# Substitutions in a minibinder against an MD-2-related lipid-recognition protein

The target was the MD-2-related lipid-recognition domain-containing protein from Sophophora.

Target sequence: MYFKHLVVLSFVFAAYQIVQITSRVELTNLKCIPLDKSFADFEYCRIKAVNRSYKYLALKVNLFKVPVTNVSINVSVLKRLNGYKPFLYNITFDACKFMSSKNTNPLIKYFYSFISEHSNMNHSCPYSHDLIVDKVSIEFLNHQLTEVLPVPEGDYAFYTSWYAYGKNRADVRIYATIT

Starting minibinder: NEEEKQRDLLIVLALFYYQYASQELAELAESEEELEEDKKQLEKVMKRAMKNAKNPKQFKAAFQKALEEKIAEQQ

Predicted structure:
């Protein structure tokens, strides 16, 4: 590694640690895309604004073919440059295996922590009920992010793709700005 | 337990640092061969930082120190 590359990295990460203390997250959009309405559809999908300072994510999925015993999820984080481009990572995991508690993957655990106490999905498969995520607030998101990650300012998208029995049944895309 | 939670968060932070540093190096490198060498050395920095940290706060300091040590080694 060239000396000047090391110096640039050292400067960048020192600056990051300073910026992290002042960063704020704003939810800018939520898109719920049903891809197979015979399997699942969204009853609602919105960011609800209580006032200028309080916004929540809220969504509900109707499941028409229960029990659901097979779920895989792809998660990726994108950053807006010239269009949304891959930023952090792109992972796919077996959600039923994860929820049966033997998954030790720290990154999956971290992402699940953003919704676990705000959903009715906090149990092992099978799922035989409609799925609800509600009251995921900006205050909660800021706390979860600023405790660990020094995310640079910018526009981001959190893409999730939900597969059941090998077929993509729905996408949920969350958009945020970090300032 | 709390010790396990802090180790998990440390790994999440380390993955973030690796990804972002790799992106910065990709902008700096003038060839694919140069980038691959940069990533090799970054992995060594990451390994040293992980060895010297038990939680996210210690990792941030350990990563910065590991970079500074590599800088000193090239003088």
């Amino acid at each position: 590694m060239y000396f000047k590359h090391l110096v640039v990295l050292s400067f960048v990460f020192a600056a990051y640690q300073i910026v992290q203390i002042t960063s704020r997250v704003e939810l800018t959009n939520l898109k719920c895309i049903p891809l197979d309405k015979s399997f699942a559809d969204f009853e609602y999908c919105r960011i609800k604004a209580v006032n200028r300072s309080y916004k929540y994510l809220a969504l509900k999925v109707n499941l028409f073919k229960v029990p659901v015993t097979n779920v895989s999820i792809n998660v990726s984080v994108l950053k807006r440059l010239n269009g949304y481009k891959p930023f952090l990572y792109n992972i796919t995991f077996d959600a039923c295996k994860f929820m049966s508690s033997k998954n030790t993957n720290p990154l999956i655990k971290y992402f699940y922590s953003f919704i676990s106490e705000h959903s009715n999905m906090n149990h092992s498969c099978p799922y035989s009920h409609d799925l609800i995520v509600d009251k995921v607030s900006i205050e909660f998101l800021n706390h979860q992010l600023t405790e660990v990650l020094p995310v640079p300012e910018g526009d981001y998208a959190f893409y999730t793709s939900w597969y059941a029995y090998g077929k993509n049944r729905a996408d949920v895309r969350i958009y945020a700005t970090i300032t | 337990n709390e010790e396990e939670k802090q180790r998990d968060l440390l790994i999440v932070l380390a993955l973030f640092y690796y990804q972002y540093a790799s992106q910065e190096l990709a902008e700096l490198a003038e060839s694919e061969e140069e980038l691959e060498e940069d990533k090799k050395q970054l992995e060594k920095v990451m390994k040293r930082a992980m060895k010297n940290a038990k939680n996210p706060k210690q990792f941030k300091a350990a990563f910065q120190k590991a970079l500074e040590e590599k800088i000193a080694e090239q003088q």

All structures and effects on binding were computed, not measured, and reflect how a structure prediction model judged the interface.

## D to K at position 38

D38, on the binder's second helix, hydrogen-bonded to target H5. Here lysine sharply lowered predicted binding, and the starting design remained the reference. The mutant could not be placed reliably on the target, perhaps because a long cationic side chain cannot replace a short hydrogen-bond acceptor beside histidine.

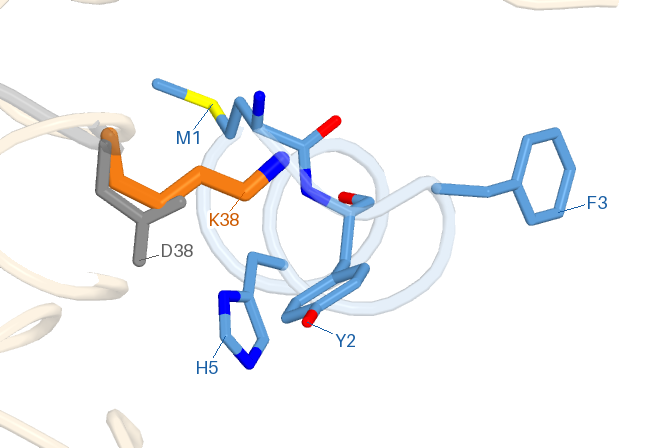
D to K at position 38, overlaid on the earlier pose, with the old side chain gray, the new one orange and target M1, Y2, F3 and H5 blue. Each close-up shows one of several predicted models, with close polar atoms joined by dashes; some don't hold up in repeat predictions, and the text doesn't count them.

## F to I at position 16, Q to F at 41, Q to H at 74

Binder F16 lay against target L88 and L149 through P152, Q41 had no stable partner, and Q74 hydrogen-bonded to the backbone of target F3. The computed verdict on this trio was unfavorable. I16 reached target F87 but lost P150 through P152, F41 met target Y2, H5 and L9, and H74 moved to target Y2. The new packing may not have repaid the lost aromatic coverage and hydrogen bond.

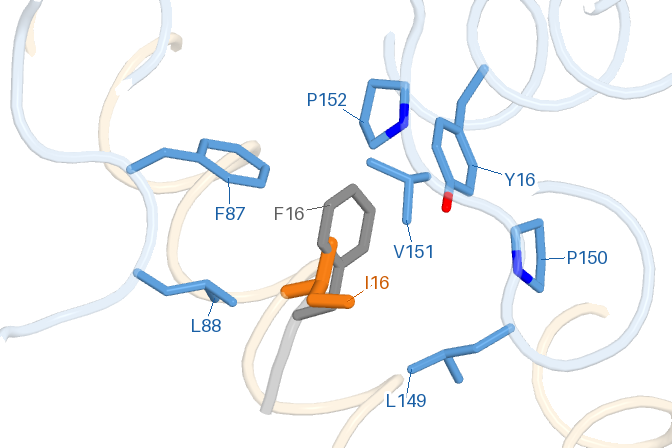
F to I at position 16, with target F87, L88 and L149 through P152.

## L to V at position 9, L to F at 42

Binder L9 touched target Y110 and V148, while L42 made no consistent contact. In this binder, the pair reduced predicted binding. V9 kept only V148, F42 reached target L9, and binder L13 left V148. Thinner packing around V148 was a possible cause.

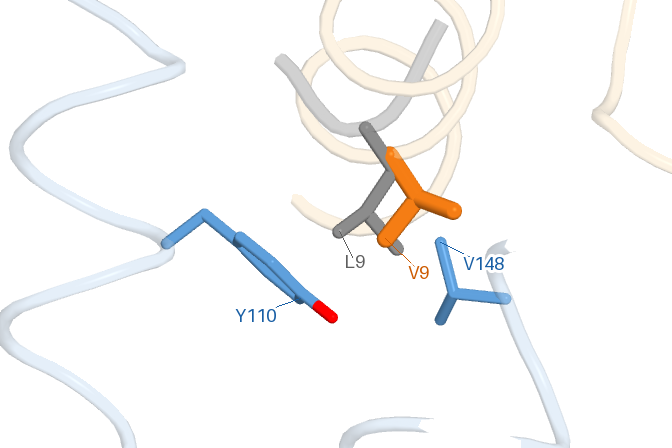
L to V at position 9, with target Y110 and V148.

## Y to L at position 20

Binder Y20 sat among target F13, Y16, F87 and P152, hydrogen-bonding to Y16. Changing it to leucine tightened the modelled grip, and this mutant became the reference. L20 kept the same neighbors without the hydrogen bond, suggesting that nonpolar fit mattered more than a hydroxyl in this aromatic pocket.

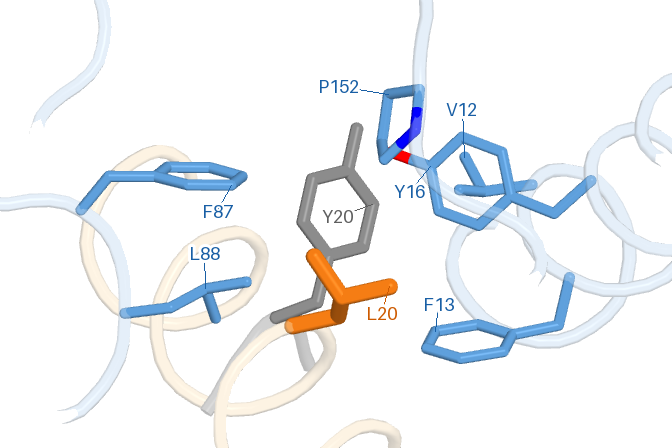
Y to L at position 20, with target F13, Y16, F87 and P152.

## L to V at position 9, E to Y at 34, K to L at 70

In the new reference, binder L9, E34 and K70 touched target V148, M1 and L6, respectively. The mutant was predicted to bind far more loosely. V9 and L70 kept their partners, while Y34 joined binder E37 and Q41 against target H5. Binder L20 and A21 both lost target F13, so rearrangement around H5 may have disturbed the central packing.

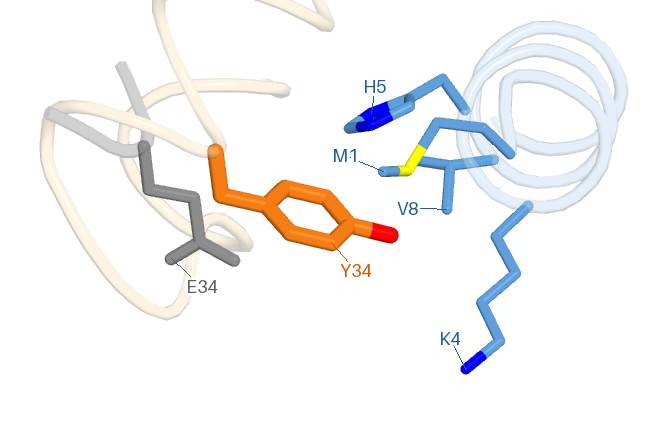
E to Y at position 34, with target M1, K4, H5 and V8.

## L to Q at position 9, L to K at 28

Binder L9 rested on target V148, and L28 on target H5 and V8. Predicted affinity after these substitutions was reduced. Q9 still reached V148, but K28 kept only H5. Polar side chains probably covered the target's valines less well than leucines did.

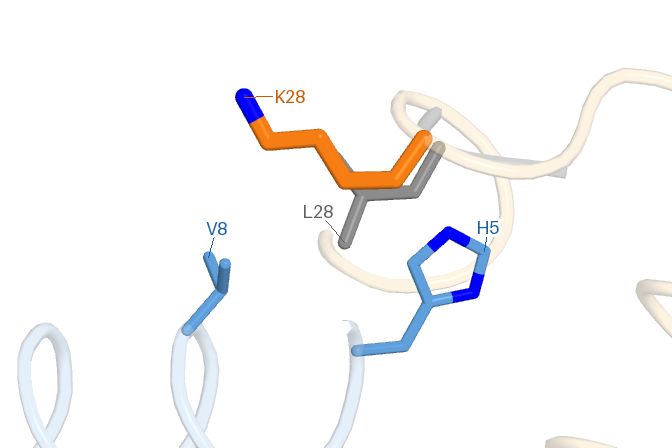
L to K at position 28, with target H5 and V8.

## I to W at position 71

I71, on the binder's third helix, lay against target L6 and V7. Here tryptophan lowered predicted binding. W71 kept both partners, but binder D38 lost its packing against target H5, and binder Q64 left target A14. The bulky ring may have nudged the helices out of position.

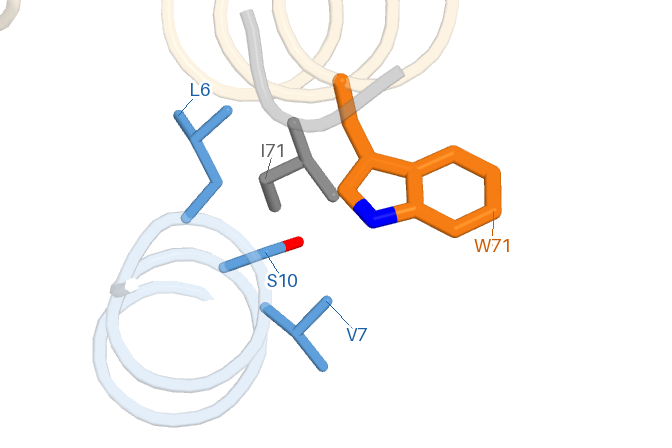
I to W at position 71, with target L6, V7 and S10.

## Q to E at position 19, Q to M at 23, D to N at 38

Binder Q19 touched target L88, while Q23 hydrogen-bonded to the backbone of target F87 and D38 to target H5. For this combination, the computed verdict was unfavorable. Each kept its partner, and N38 still hydrogen-bonded, but M23 offered packing alone. Either the missing bond to F87 or the altered charges could have been responsible.

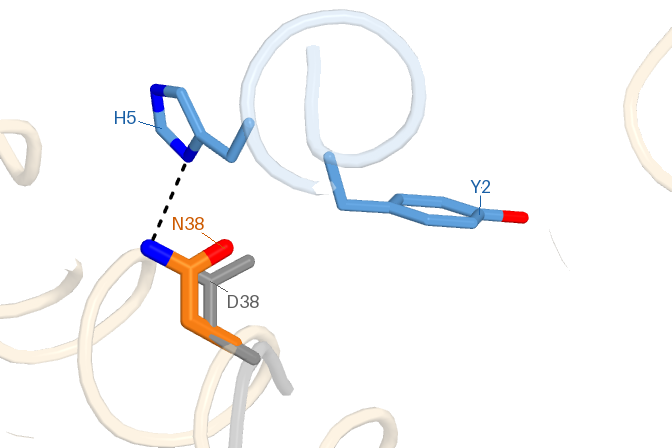
D to N at position 38, with target Y2 and H5.

## L to D at position 9, L to A at 13, A to Q at 21

Binder L9 and L13 shared target V148, and A21 fitted against target L9 and F13. Together the substitutions greatly reduced predicted binding. D9 stayed on V148, A13 only grazed target V148 and L149, and both Q21 and binder L20 lost F13. A charge against valine, thinner packing and crowding at position 21 were all plausible contributors.

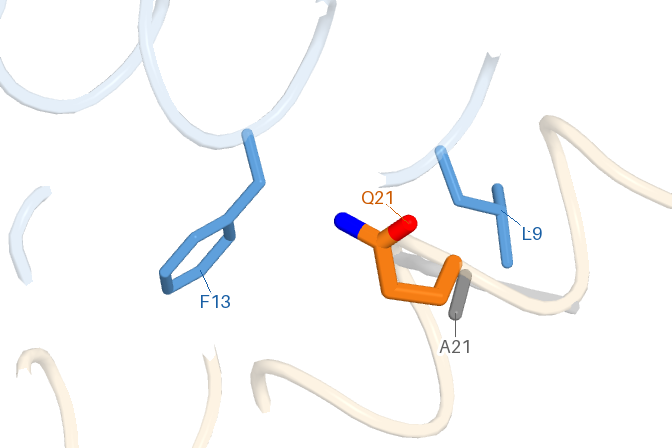
A to Q at position 21, with target L9 and F13.

## D to E at position 8, L to A at 20, F to L at 63

Binder D8 touched target P106 and formed a salt bridge with K109, L20 filled the aromatic pocket, and F63 met target F13. With all three altered, the modelled grip loosened. E8 kept the salt bridge but left P106, L63 kept F13, and A20 reached only target Y16. Alanine was probably too small for the pocket, though its effect was not isolated.

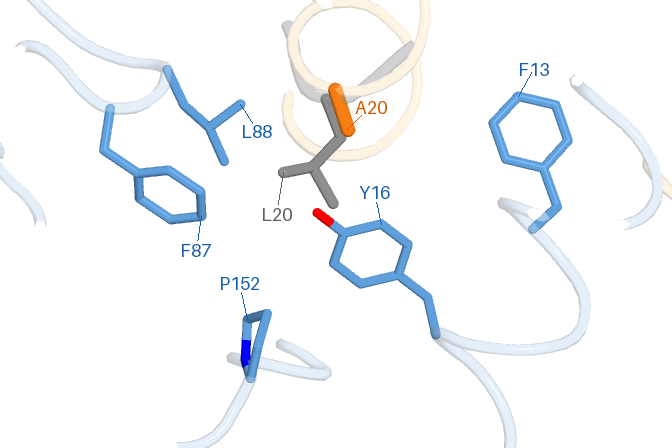
L to A at position 20, with target F13, Y16, F87 and P152.

## D to S at position 8, D to T at 38

These binder aspartates held separate sites, D8 at target P106 and K109, and D38 at target H5. The mutant was expected to bind much more weakly than the reference. No dependable pose emerged, so its contacts could not be read. Removing both carboxylates may have released the polar anchors at both sites.

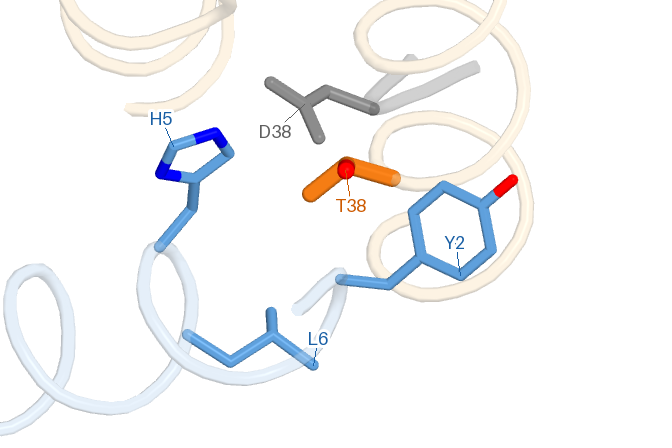
D to T at position 38, with target Y2, H5 and L6.

## V to L at position 12, L to H at 28

Binder V12 nestled against target P106, L107 and Y110, and L28 against target H5 and V8. Predicted affinity fell after the substitutions. L12 traded P106 for target Y89 and L149, while H28 kept its partners and added a backbone hydrogen bond to H5. Binder I11 also lost P106 and F16 lost L149, suggesting that the longer leucine displaced the first helix.

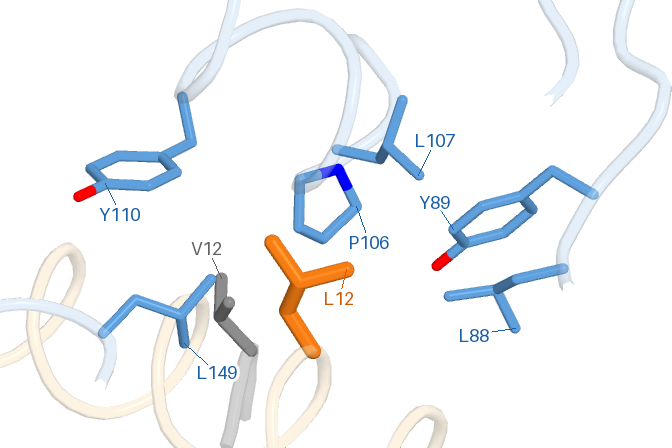
V to L at position 12, with target Y89, P106, L107, Y110 and L149.

## L to V at position 13, E to M at 24, L to M at 25

Binder L13 touched target V148 and L25 touched target L9, while E24 lay on target L9 and V12 and hydrogen-bonded to Y16. Here the substitutions raised predicted binding, and all were carried into the reference.

V13 shifted to target L149, M24 kept the packing without the hydrogen bond, and M25 merely brushed target L9. Binder K60 gained a hydrogen bond to the backbone of target V148. Removing a carboxylate from a greasy surface was a plausible benefit, but no substitution could be credited alone.

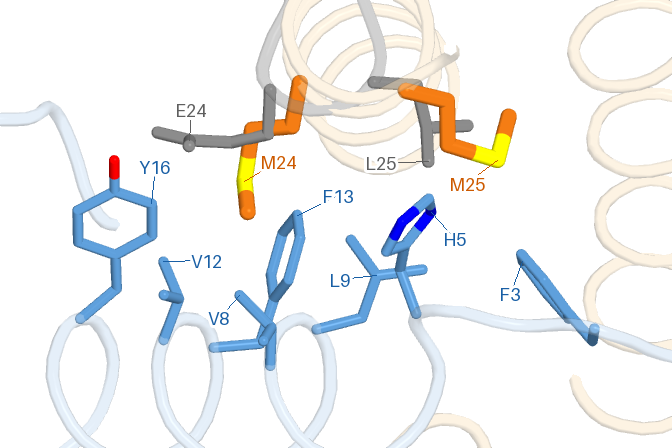
E to M at position 24 and L to M at 25, with target V8, L9, V12 and Y16.

## Q to K at position 19, S to A at 22

Binder Q19 leaned on target L88, whereas S22 had no lasting contact. The computed verdict on this pair was favorable, making it the reference. K19 hydrogen-bonded to the L88 backbone and packed against both L88 and target Y89, while A22 stayed off the interface. Lysine's reach may have helped, as may alanine's preference for helices.

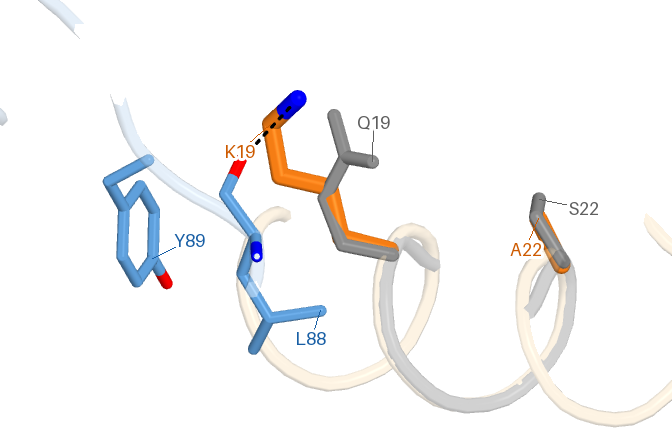
Q to K at position 19 and S to A at 22, with target L88 and Y89.

## I to M at position 11, A to V at 29, L to F at 67

Binder I11 contacted target P106, A29 skimmed target H5, and L67 sat on target L9 and S10. In this binder, the substitutions cut predicted binding steeply. M11 kept P106, V29 settled against H5, F67 added target L6, and binder V13 lost target L149. These modest changes did not explain so large a drop, though the added bulk may have strained the fit.

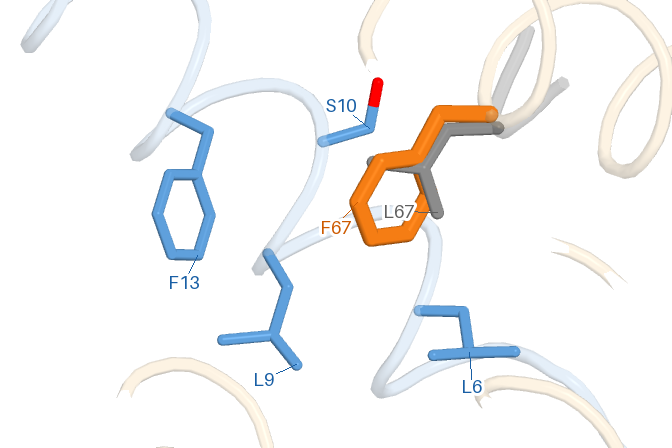
L to F at position 67, with target L6, L9, S10 and F13.

## D to G at position 8

Binder D8 still paired with target K109 and rested on P106. Replacing it with glycine greatly loosened the modelled grip. G8 scarcely reached P106 and the salt bridge vanished, although some packing appeared elsewhere. This lone substitution supported an anchoring role for aspartate, but glycine may also have destabilized the helix.

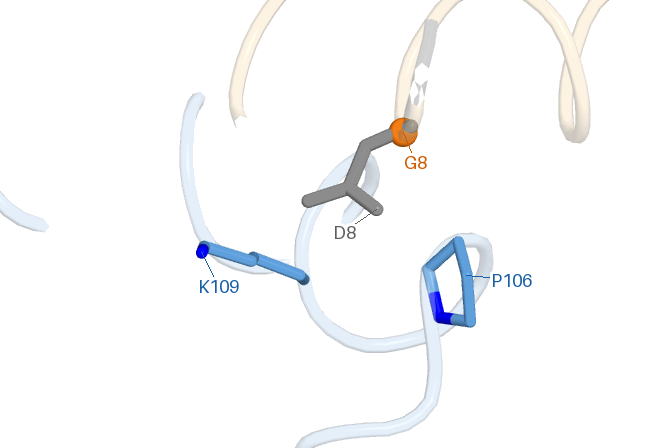
D to G at position 8, with target P106 and K109.

## L to I at position 9, I to L at 11, L to F at 20

Binder L9 now touched target Y110, I11 touched target P106, and L20 occupied the aromatic pocket. The mutant was predicted to be a far looser binder than the reference. L11 and F20 kept their neighbors, but I9 left Y110 and only grazed target V148. Binder K19 lost its hydrogen bond to target L88, and Q23 left target F87. A ring at position 20 may have fitted poorly, as with tyrosine, though the other substitutions could share the blame.

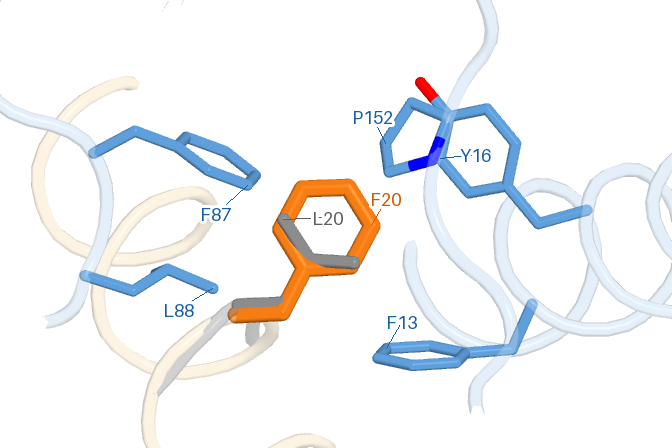
L to F at position 20, with target F13, Y16, F87 and P152.

## The final design and what the target wants

The best design carried L to V at position 13, Q to K at 19, Y to L at 20, S to A at 22, E to M at 24 and L to M at 25. Its predicted binding was far better than the starting design's, and its interface was modelled with confidence.

Final sequence: NEEEKQRDLLIVVALFYYKLAAQMMAELAESEEELEEDKKQLEKVMKRAMKNAKNPKQFKAAFQKALEEKIAEQQ

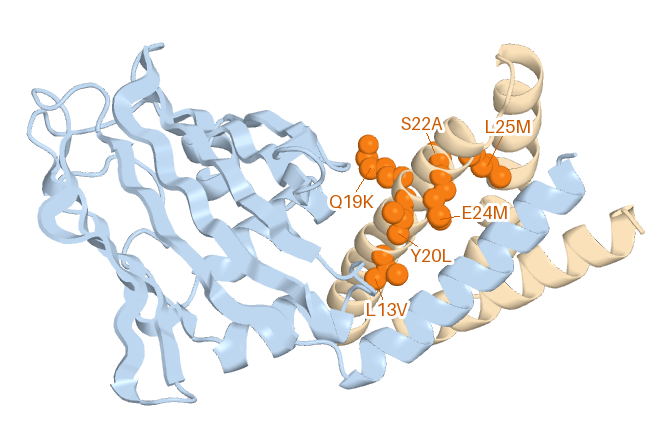
The final complex, with the target pale blue, the binder pale orange and side chains that differ from the start as orange spheres.

The predictions favored a largely nonpolar, closely sized face on the binder's first helix. Leucine at position 20, among target F13, Y16, F87 and P152, had the clearest support. Combined substitutions also pointed to valine at 12 against target P106 and Y110, phenylalanine at 16 against target L88 and L149 through V151, and alanine at 21 against target L9 and F13. Valine at 13 and methionines at 24 and 25 were favored as a group.

Around that face, the predictions favored aspartate at 8 for target K109, aspartate at 38 for target H5, and lysine at 19 for the target's L88 backbone, tested only alongside alanine at 22. Aliphatic residues at binder positions 28, 67 and 71 suited the target's N-terminal helix. The changes to avoid, on this computed evidence, were removing either aspartate, putting polar groups on the nonpolar face, shrinking position 20 to alanine, and placing bulky rings at 20, 71 or possibly 67.